# Reading a minibinder interface on TsaE, change by change

The binder covers a patch of helices, loops and strand edges on TsaE, a bacterial tRNA threonylcarbamoyladenosine biosynthesis protein. This surface mixes aromatic rings and prolines with many acidic side chains, and the 74-residue minibinder lays its first and third helices across it. Every structure and binding outcome here is a computer prediction, with nothing measured.

Target sequence: MANGLTYQRTTSTPEATKQLASTLAPYLHPGDVVVLDGDLGAGKTQFVQGVAAALGVRTPVTSPTFNILLEYGEGRIPVYHYDLYRLDDRFQLEDIDYYSAIDGDGDGVAFVEWAEKFPEDMPYDYLELTVTVEAEGARRIVAHSYGARSRQLLCVWANDSKSRLGKCQL

Starting binder: MSREEARRERAARFFEVRRFMREMLRTGRTPDGRPFDFEREYAIRVNLLVGLLDPEDYEVLRRSLERLRARYLA

Predicted starting complex, target first:
Amino acid sequence: MANGLTYQRTTSTPEATKQLASTLAPYLHPGDVVVLDGDLGAGKTQFVQGVAAALGVRTPVTSPTFNILLEYGEGRIPVYHYDLYRLDDRFQLEDIDYYSAIDGDGDGVAFVEWAEKFPEDMPYDYLELTVTVEAEGARRIVAHSYGARSRQLLCVWANDSKSRLGKCQL
Amino acid sequence: MSREEARRERAARFFEVRRFMREMLRTGRTPDGRPFDFEREYAIRVNLLVGLLDPEDYEVLRRSLERLRARYLA
């Protein structure tokens, strides 16, 4: 039985949310999967913007709601940004190489918005980030790990003093 | 077993088989060094999962592996 880790932080501005996101980037490895939960407009794409910028992506990161998948290859590792909102059939997932992106062996990091639309197709090993609105500009970010790699990722991220998530013993 | 635990167990089995098949597709060989036969190895692995995955899961698994096979120019 793998015990998941959970940490949280509140941010006051979109810039603070992007800065929190930037602190995750140094610890990301090829094959990592980040699932982003939260209502429309909660700040999920802003989080991806912060990570991508810290990885060295200079192309503007935009919401992939209409594109389903946007790829950014110019940083330290590729960024694959999925938004499953517009899909209505699990067999559409193969058209966008979803299973290769979330199987833990990809060449970059996958960020998946609206993964809960297909609960039977969730990754096995992933970091889940739930972004909720606390007030205008303010967000609560709850991070929960599923699986061994994502537990290690969340632990080292939490131990980074810049994340202000808490402390974790490895 | 809770609903979440059952889903995670299904995911574990799904990706384990997919990972094993992908490695054989990449190398062209079974783990013991014999030449890889896609249909034979798939059948063996699917038989080990009897009762663990829904019929739709098997179809998804097969389609995802065929996409990988096409990419490796099998």
């Amino acid at each position: 039985m793998a015990n998941g880790l959970t940490y949280q932080r509140t941010t006051s501005t979109p810039e603070a949310t992007k800065q929190l996101a930037s602190t995750l980037a140094p610890y990301l490895h090829p094959g990592d999967v980040v699932v982003l939960d939260g209502d429309l407009g909660a700040g999920k794409t802003q989080f991806v913007q912060g990570v991508a910028a810290a990885l060295g992506v200079r192309t503007p990161v935009t919401s992939p709601t209409f594109n389903i998948l946007l790829e950014y290859g110019e940083g330290r590792i590729p960024v694959y940004h999925y938004d499953l909102y517009r899909l209505d059939d699990r067999f559409q997932l193969e058209d966008i190489d979803y299973y290769s992106a979330i199987d833990g062996d990809g060449d970059g990091v996958a960020f998946v918005e609206w993964a809960e639309k297909f609960p039977e197709d969730m990754p096995y090993d992933y970091l889940e980030l739930t972004v909720t609105v606390e007030a205008e500009g303010a967000r609560r970010i709850v991070a929960h790990s599923y699986g061994a790699r994502s537990r290690q990722l969340l632990c080292v991220w939490a131990n980074d003093s810049k994340s202000r998530l808490g402390k974790c013993q490895l | 077993m809770s609903r979440e635990e059952a889903r995670r167990e299904r995911a574990a089995r799904f990706f384990e088989v997919r990972r094993f098949m992908r490695e054989m597709l990449r190398t062209g060989r079974t783990p013991d060094g014999r030449p890889f036969d896609f249909e034979r190895e798939y059948a063996i692995r699917v038989n080990l999962l009897v009762g663990l995955l829904d019929p739709e899961d098997y179809e998804v698994l097969r389609r995802s592996l065929e996409r990988l096979r096409a990419r490796y120019l099998a």

All changes are in the binder. Each design is made from and compared with the reference, the best design so far, which is initially the starting binder.

## Design 1: phenylalanine 15 to leucine, tyrosine 42 to phenylalanine, leucine 48 to threonine

Binder Phe15 rests against target Tyr99, Ile102 and Asp103, while positions 42 and 48, in the second helix, make no lasting target contact. How do three smaller side chains fare?

Result: The design is predicted to bind more weakly. Leu15 reaches only Ile102, so lost packing is a plausible cause, though the other changes may contribute.

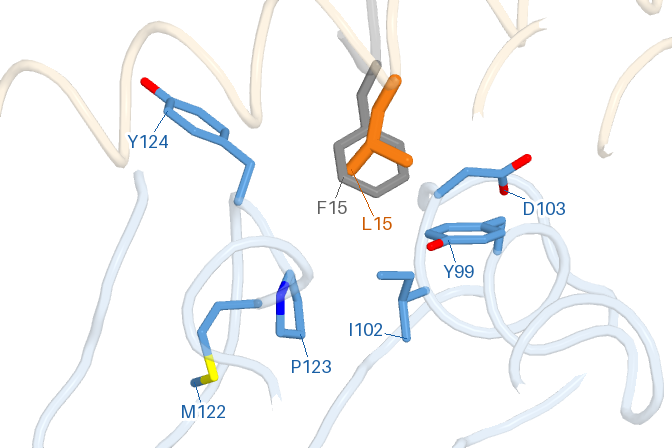
Phenylalanine 15 to leucine near target Tyr99, Ile102 and Asp103, with the old side chain gray, the new one orange and target residues blue. The close-ups each come from a single predicted structure, whose polar contacts are dashed; the discussion ignores those that don't recur across predictions.

## Design 2: glutamate 4 to valine, aspartate 57 to glutamate, serine 64 to histidine

Binder Glu4 grazes target Tyr146, Asp57 forms a salt bridge with target Arg90, and Ser64 lies against target Tyr99. What do these replacements do?

Result: This is a much poorer predicted binder, with no reliable placement on the target. Histidine might crowd Tyr99, but the changes cannot be separated.

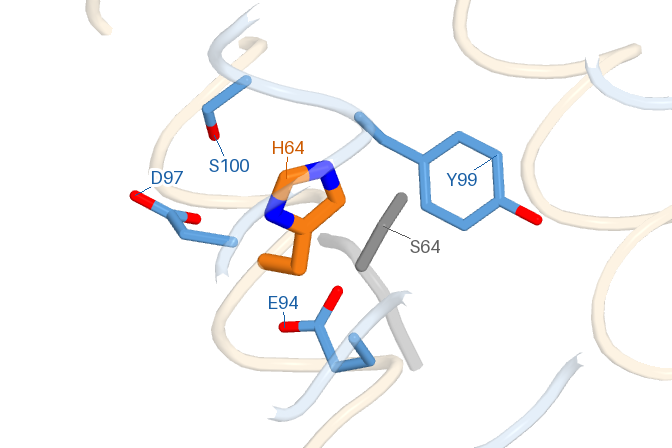
Serine 64 to histidine near target Glu94, Asp97, Tyr99 and Ser100.

## Design 3: arginine 7 to glutamine, phenylalanine 15 to tyrosine

Binder Arg7 leans on target Pro119, and Phe15 on target Tyr99, Ile102 and Asp103. What comes of removing a charge and adding a hydroxyl?

Result: Predicted binding is weaker. Tyr15 keeps the ring's contacts and adds a hydrogen bond to the backbone of target Asp121, while Gln7 scarcely reaches Pro119. Either that loss or the cost of burying a hydroxyl could be responsible.

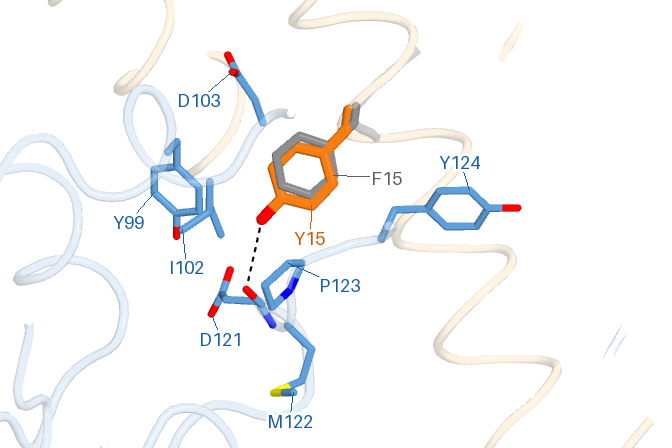
Phenylalanine 15 to tyrosine near target Tyr99, Ile102, Asp103 and Asp121.

## Design 4: arginine 10 to tyrosine, arginine 63 to glutamate, arginine 67 to methionine

Binder Arg10 brushes target Glu120. Arg63 touches target Phe91 and pairs with Glu94, while Arg67 bonds to the backbone of target Glu94 and Asp95 and pairs with Asp97. How does the complex respond?

Result: The changes are predicted to destabilize it greatly, leaving its arrangement uncertain. Removing positive charges and adding a negative one probably suits this acidic surface badly.

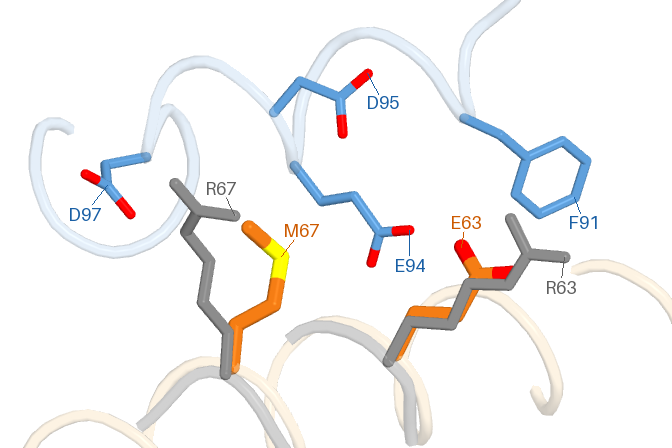
Arginine 67 to methionine and arginine 63 to glutamate, overlaid on the earlier design's pose, near target Phe91, Glu94, Asp95 and Asp97.

## Design 5: alanine 12 to proline, valine 60 to alanine

Binder Ala12 touches target Tyr124, and Val60 nestles against target Arg90, Phe91 and Tyr99. What happens when both helices are altered?

Result: The pair is predicted to be severely damaging, and no trustworthy complex emerges. Proline tends to break helices and alanine could leave a gap beside the aromatic rings, so either may be at fault.

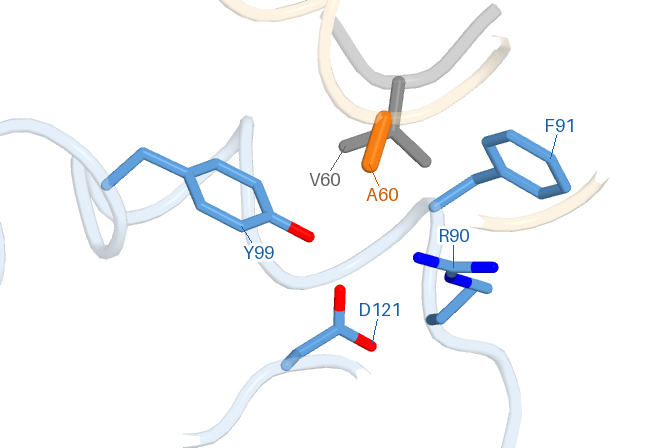
Valine 60 to alanine, overlaid on the earlier design's pose, near target Arg90, Phe91 and Tyr99.

## Design 6: arginine 22 to phenylalanine

Binder Arg22 makes salt bridges with target Asp103 and Asp105. What does an aromatic ring do here?

Result: This change alone is predicted to weaken binding sharply, with no convincing docked position. The acidic loop likely needs a charged, hydrogen-bonding partner, which phenylalanine cannot be.

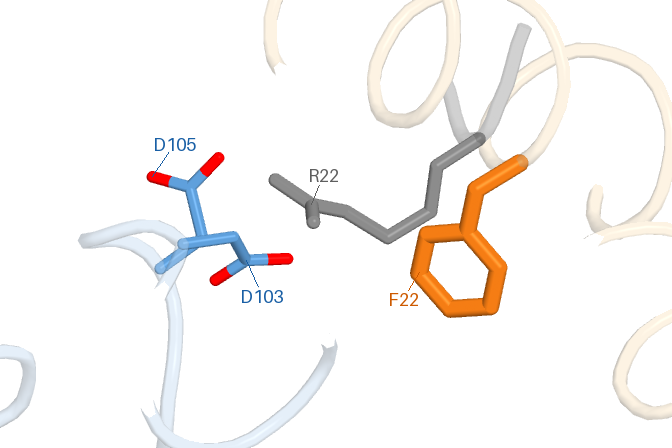
Arginine 22 to phenylalanine near target Asp103 and Asp105.

## Design 7: phenylalanine 15 to valine

Binder Phe15 spans target Tyr99, Ile102 and Asp103. How does a compact hydrophobic residue compare?

Result: Valine makes a far poorer predicted binder, whose placement is unresolved. It is probably too short to fill the space, and its branching is less suited to a helix.

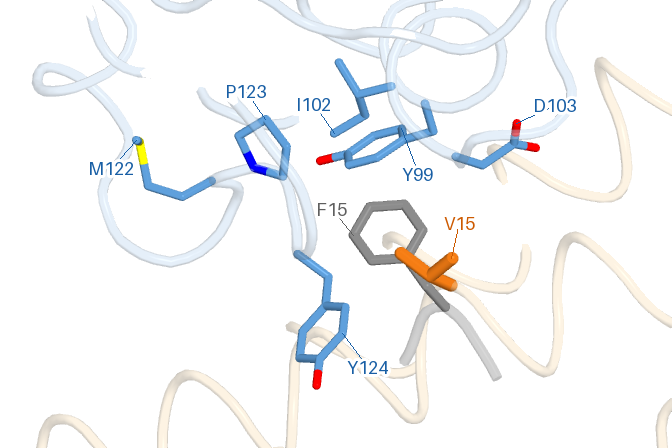
Phenylalanine 15 to valine near target Tyr99, Ile102 and Asp103.

## Design 8: aspartate 57 to asparagine

Binder Asp57 has a salt bridge to target Arg90. What follows from keeping its shape but dropping its charge?

Result: The design is predicted to bind much more tightly and becomes the reference. Asn57 hydrogen-bonds to both Arg90 and target Glu120. An amide can donate as well as accept hydrogen bonds, so it probably suits a spot between opposite charges, where an acid would repel Glu120.

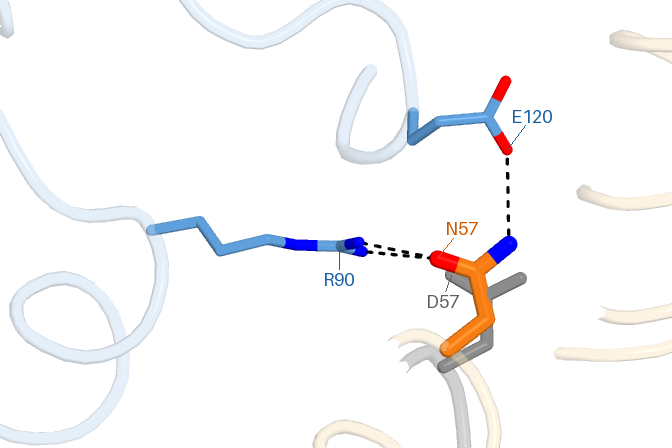
Aspartate 57 to asparagine near target Arg90 and Glu120.

## Design 9: glutamate 56 to isoleucine, arginine 67 to lysine

Binder Glu56 pairs with target Arg90 and touches Phe91, while Arg67 lies along target Glu94, Asp95 and Asp97. What is the effect of a hydrophobic residue and a different base?

Result: The changes are predicted to be tolerated, without a gain, so the reference stays. Ile56 loses the salt bridge but still touches Phe91. Lys67 retains the Glu94 backbone bond and the Asp97 salt bridge, which may be what matters there.

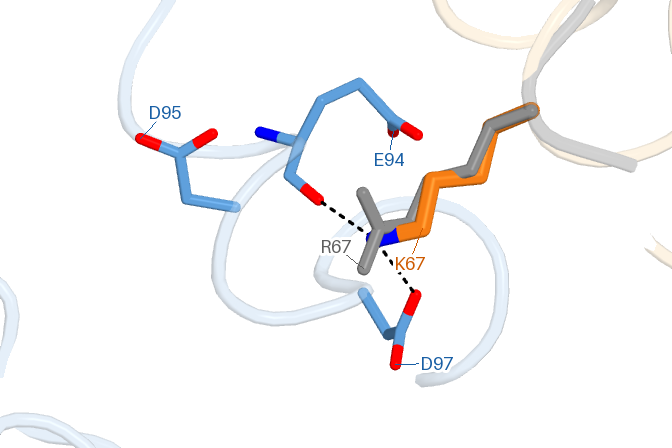
Arginine 67 to lysine near target Glu94, Asp95 and Asp97.

## Design 10: arginine 18 to histidine, arginine 71 to lysine

Binder Arg18 touches target Tyr99, hydrogen-bonds to Ser100 and pairs with Asp103. Binder Arg71 pairs with target Asp97. How do shorter side chains perform?

Result: Together they are predicted to be advantageous, and this becomes the reference. His18 sits against Tyr99, Ser100 and Asp103, hydrogen-bonding to the last, while Lys71 keeps its salt bridge. Binder Arg19 gains a bond to the Asp103 backbone. A snugger fit along this loop may explain the gain, though neither change is tested alone.

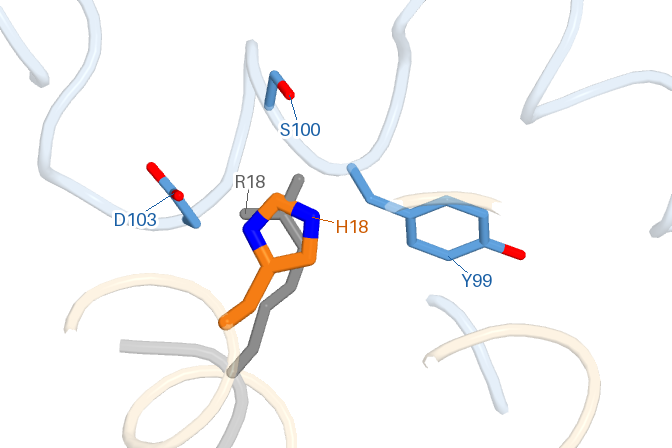
Arginine 18 to histidine near target Tyr99, Ser100 and Asp103.

## Design 11: arginine 22 to isoleucine

Binder Arg22 now bonds to the backbone of target Ser100 and Asp105 and pairs with Asp103. What does a branched hydrocarbon do in its place?

Result: Predicted binding is far weaker, and the binder finds no dependable position. Like phenylalanine, isoleucine offers no charge or side-chain hydrogen bonds, the likely reason for both outcomes.

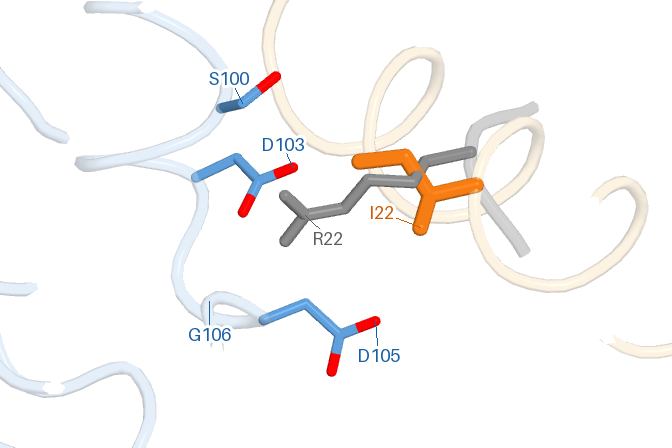
Arginine 22 to isoleucine, overlaid on the earlier design's pose, near target Ser100, Asp103 and Asp105.

## Design 12: valine 46 to alanine, arginine 69 to lysine

Neither binder residue has a persistent contact with the target. Do changes away from the interface matter?

Result: Predicted binding is essentially unchanged, and the reference is kept. The new side chains also stay clear of the target, which probably explains it.

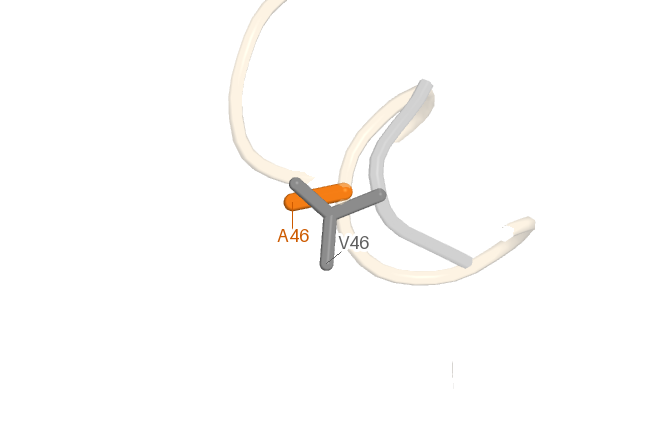
Valine 46 to alanine, with no target residue close enough to draw.

## Design 13: phenylalanine 15 to glycine, serine 64 to glutamine

Binder Phe15 touches target Tyr99, Ile102, Asp103 and now Pro123, while Ser64 also meets Tyr99. What if one side chain disappears and the other grows?

Result: The complex is predicted to be strongly destabilized, with no credible binding arrangement. Given the valine outcome, losing the ring could be enough, but glutamine may add crowding.

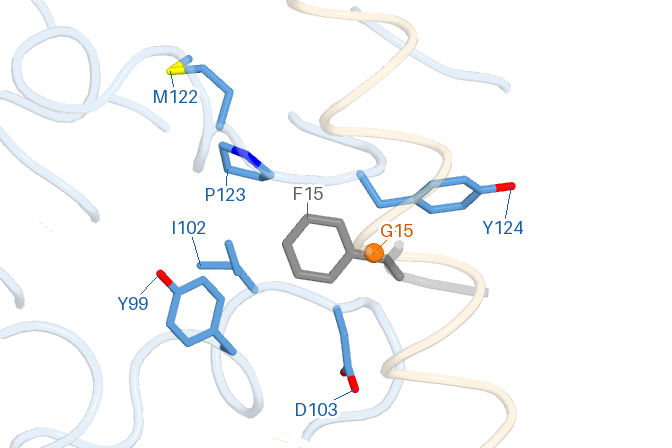
Phenylalanine 15 to glycine near target Tyr99, Ile102, Asp103 and Pro123.

## Design 14: arginine 7 to serine, arginine 63 to tyrosine

Binder Arg7 rests on target Pro119, and Arg63 lies against target Phe91 while pairing with Glu94. How do neutral replacements fare?

Result: The design is predicted to bind much more weakly. Ser7 loses steady contact with the target, and Tyr63 keeps Phe91 but loses Glu94. Reduced packing and charge complementarity probably both contribute.

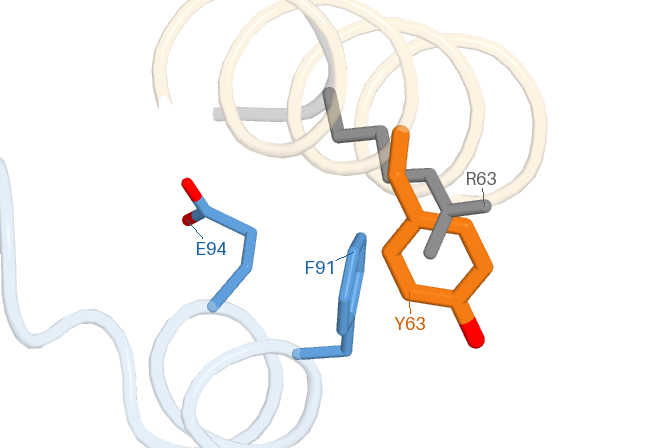
Arginine 63 to tyrosine near target Phe91 and Glu94.

## Design 15: alanine 12 to glutamine, valine 46 to alanine, serine 64 to alanine

Binder Ala12 touches target Tyr124, Ser64 touches target Tyr99, and Val46 sits away from the interface. What does this combination bring?

Result: It is a better predicted binder and becomes the reference. Gln12 and Ala64 keep the same partners and Ala46 has none, so the contacts do not explain the gain. Alanine's preference for helices may help, but no single change can be credited.

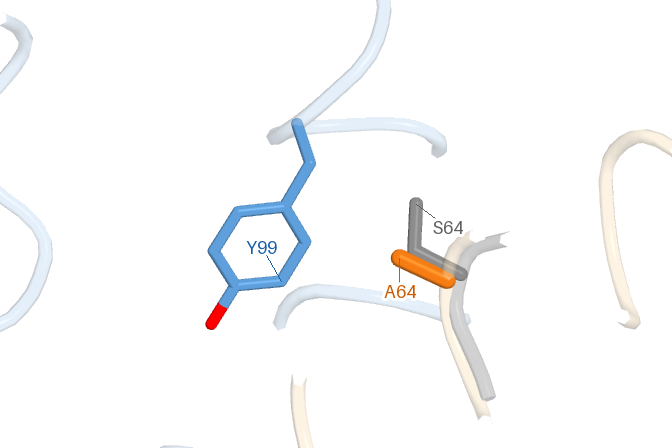
Serine 64 to alanine beside target Tyr99.

## The final design and what TsaE asks of a binder

Design 15 is the best overall, predicted to bind much more tightly than the starting binder through a confidently modelled interface. It carries Gln12, His18, Ala46, Asn57, Ala64 and Lys71.

Final binder: MSREEARRERAQRFFEVHRFMREMLRTGRTPDGRPFDFEREYAIRANLLVGLLDPENYEVLRRALERLRAKYLA

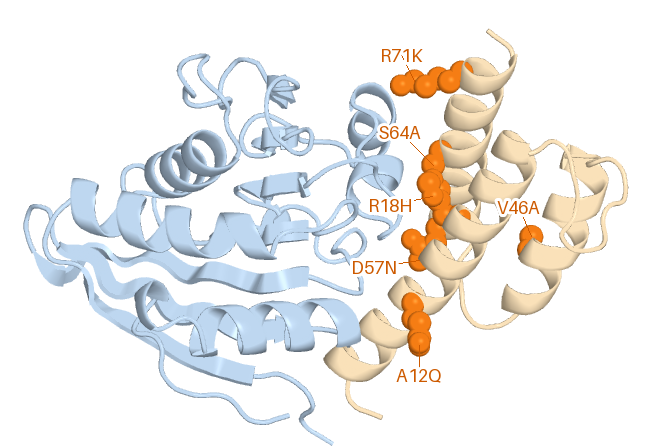
The whole final complex, with the target pale blue, the binder pale orange and side chains that differ from the start as orange spheres.

The predictions favor hydrophobic packing around target Tyr99, bordered by polar and positive side chains. In the binder, that means phenylalanine at 15 and, on evidence from combined changes, valine at 60 and a small residue at 64. Position 57 does best with a neutral amide linking target Arg90 and Glu120, the clearest single gain.

Along the target's acidic stretches, the predictions favor arginine at binder position 22 and, less certainly, histidine at 18, arginine at 63 and either arginine or lysine at 67 and 71. Binder Arg7 and Arg8 cover target Pro119 and Tyr124, though their individual value is untested.

Above all, avoid shrinking binder Phe15 or making position 22 hydrophobic. Proline within the first helix, bulk at 64 and stripping positive charge opposite target Glu94 and Asp97 also look unfavorable, although each appears only alongside other changes.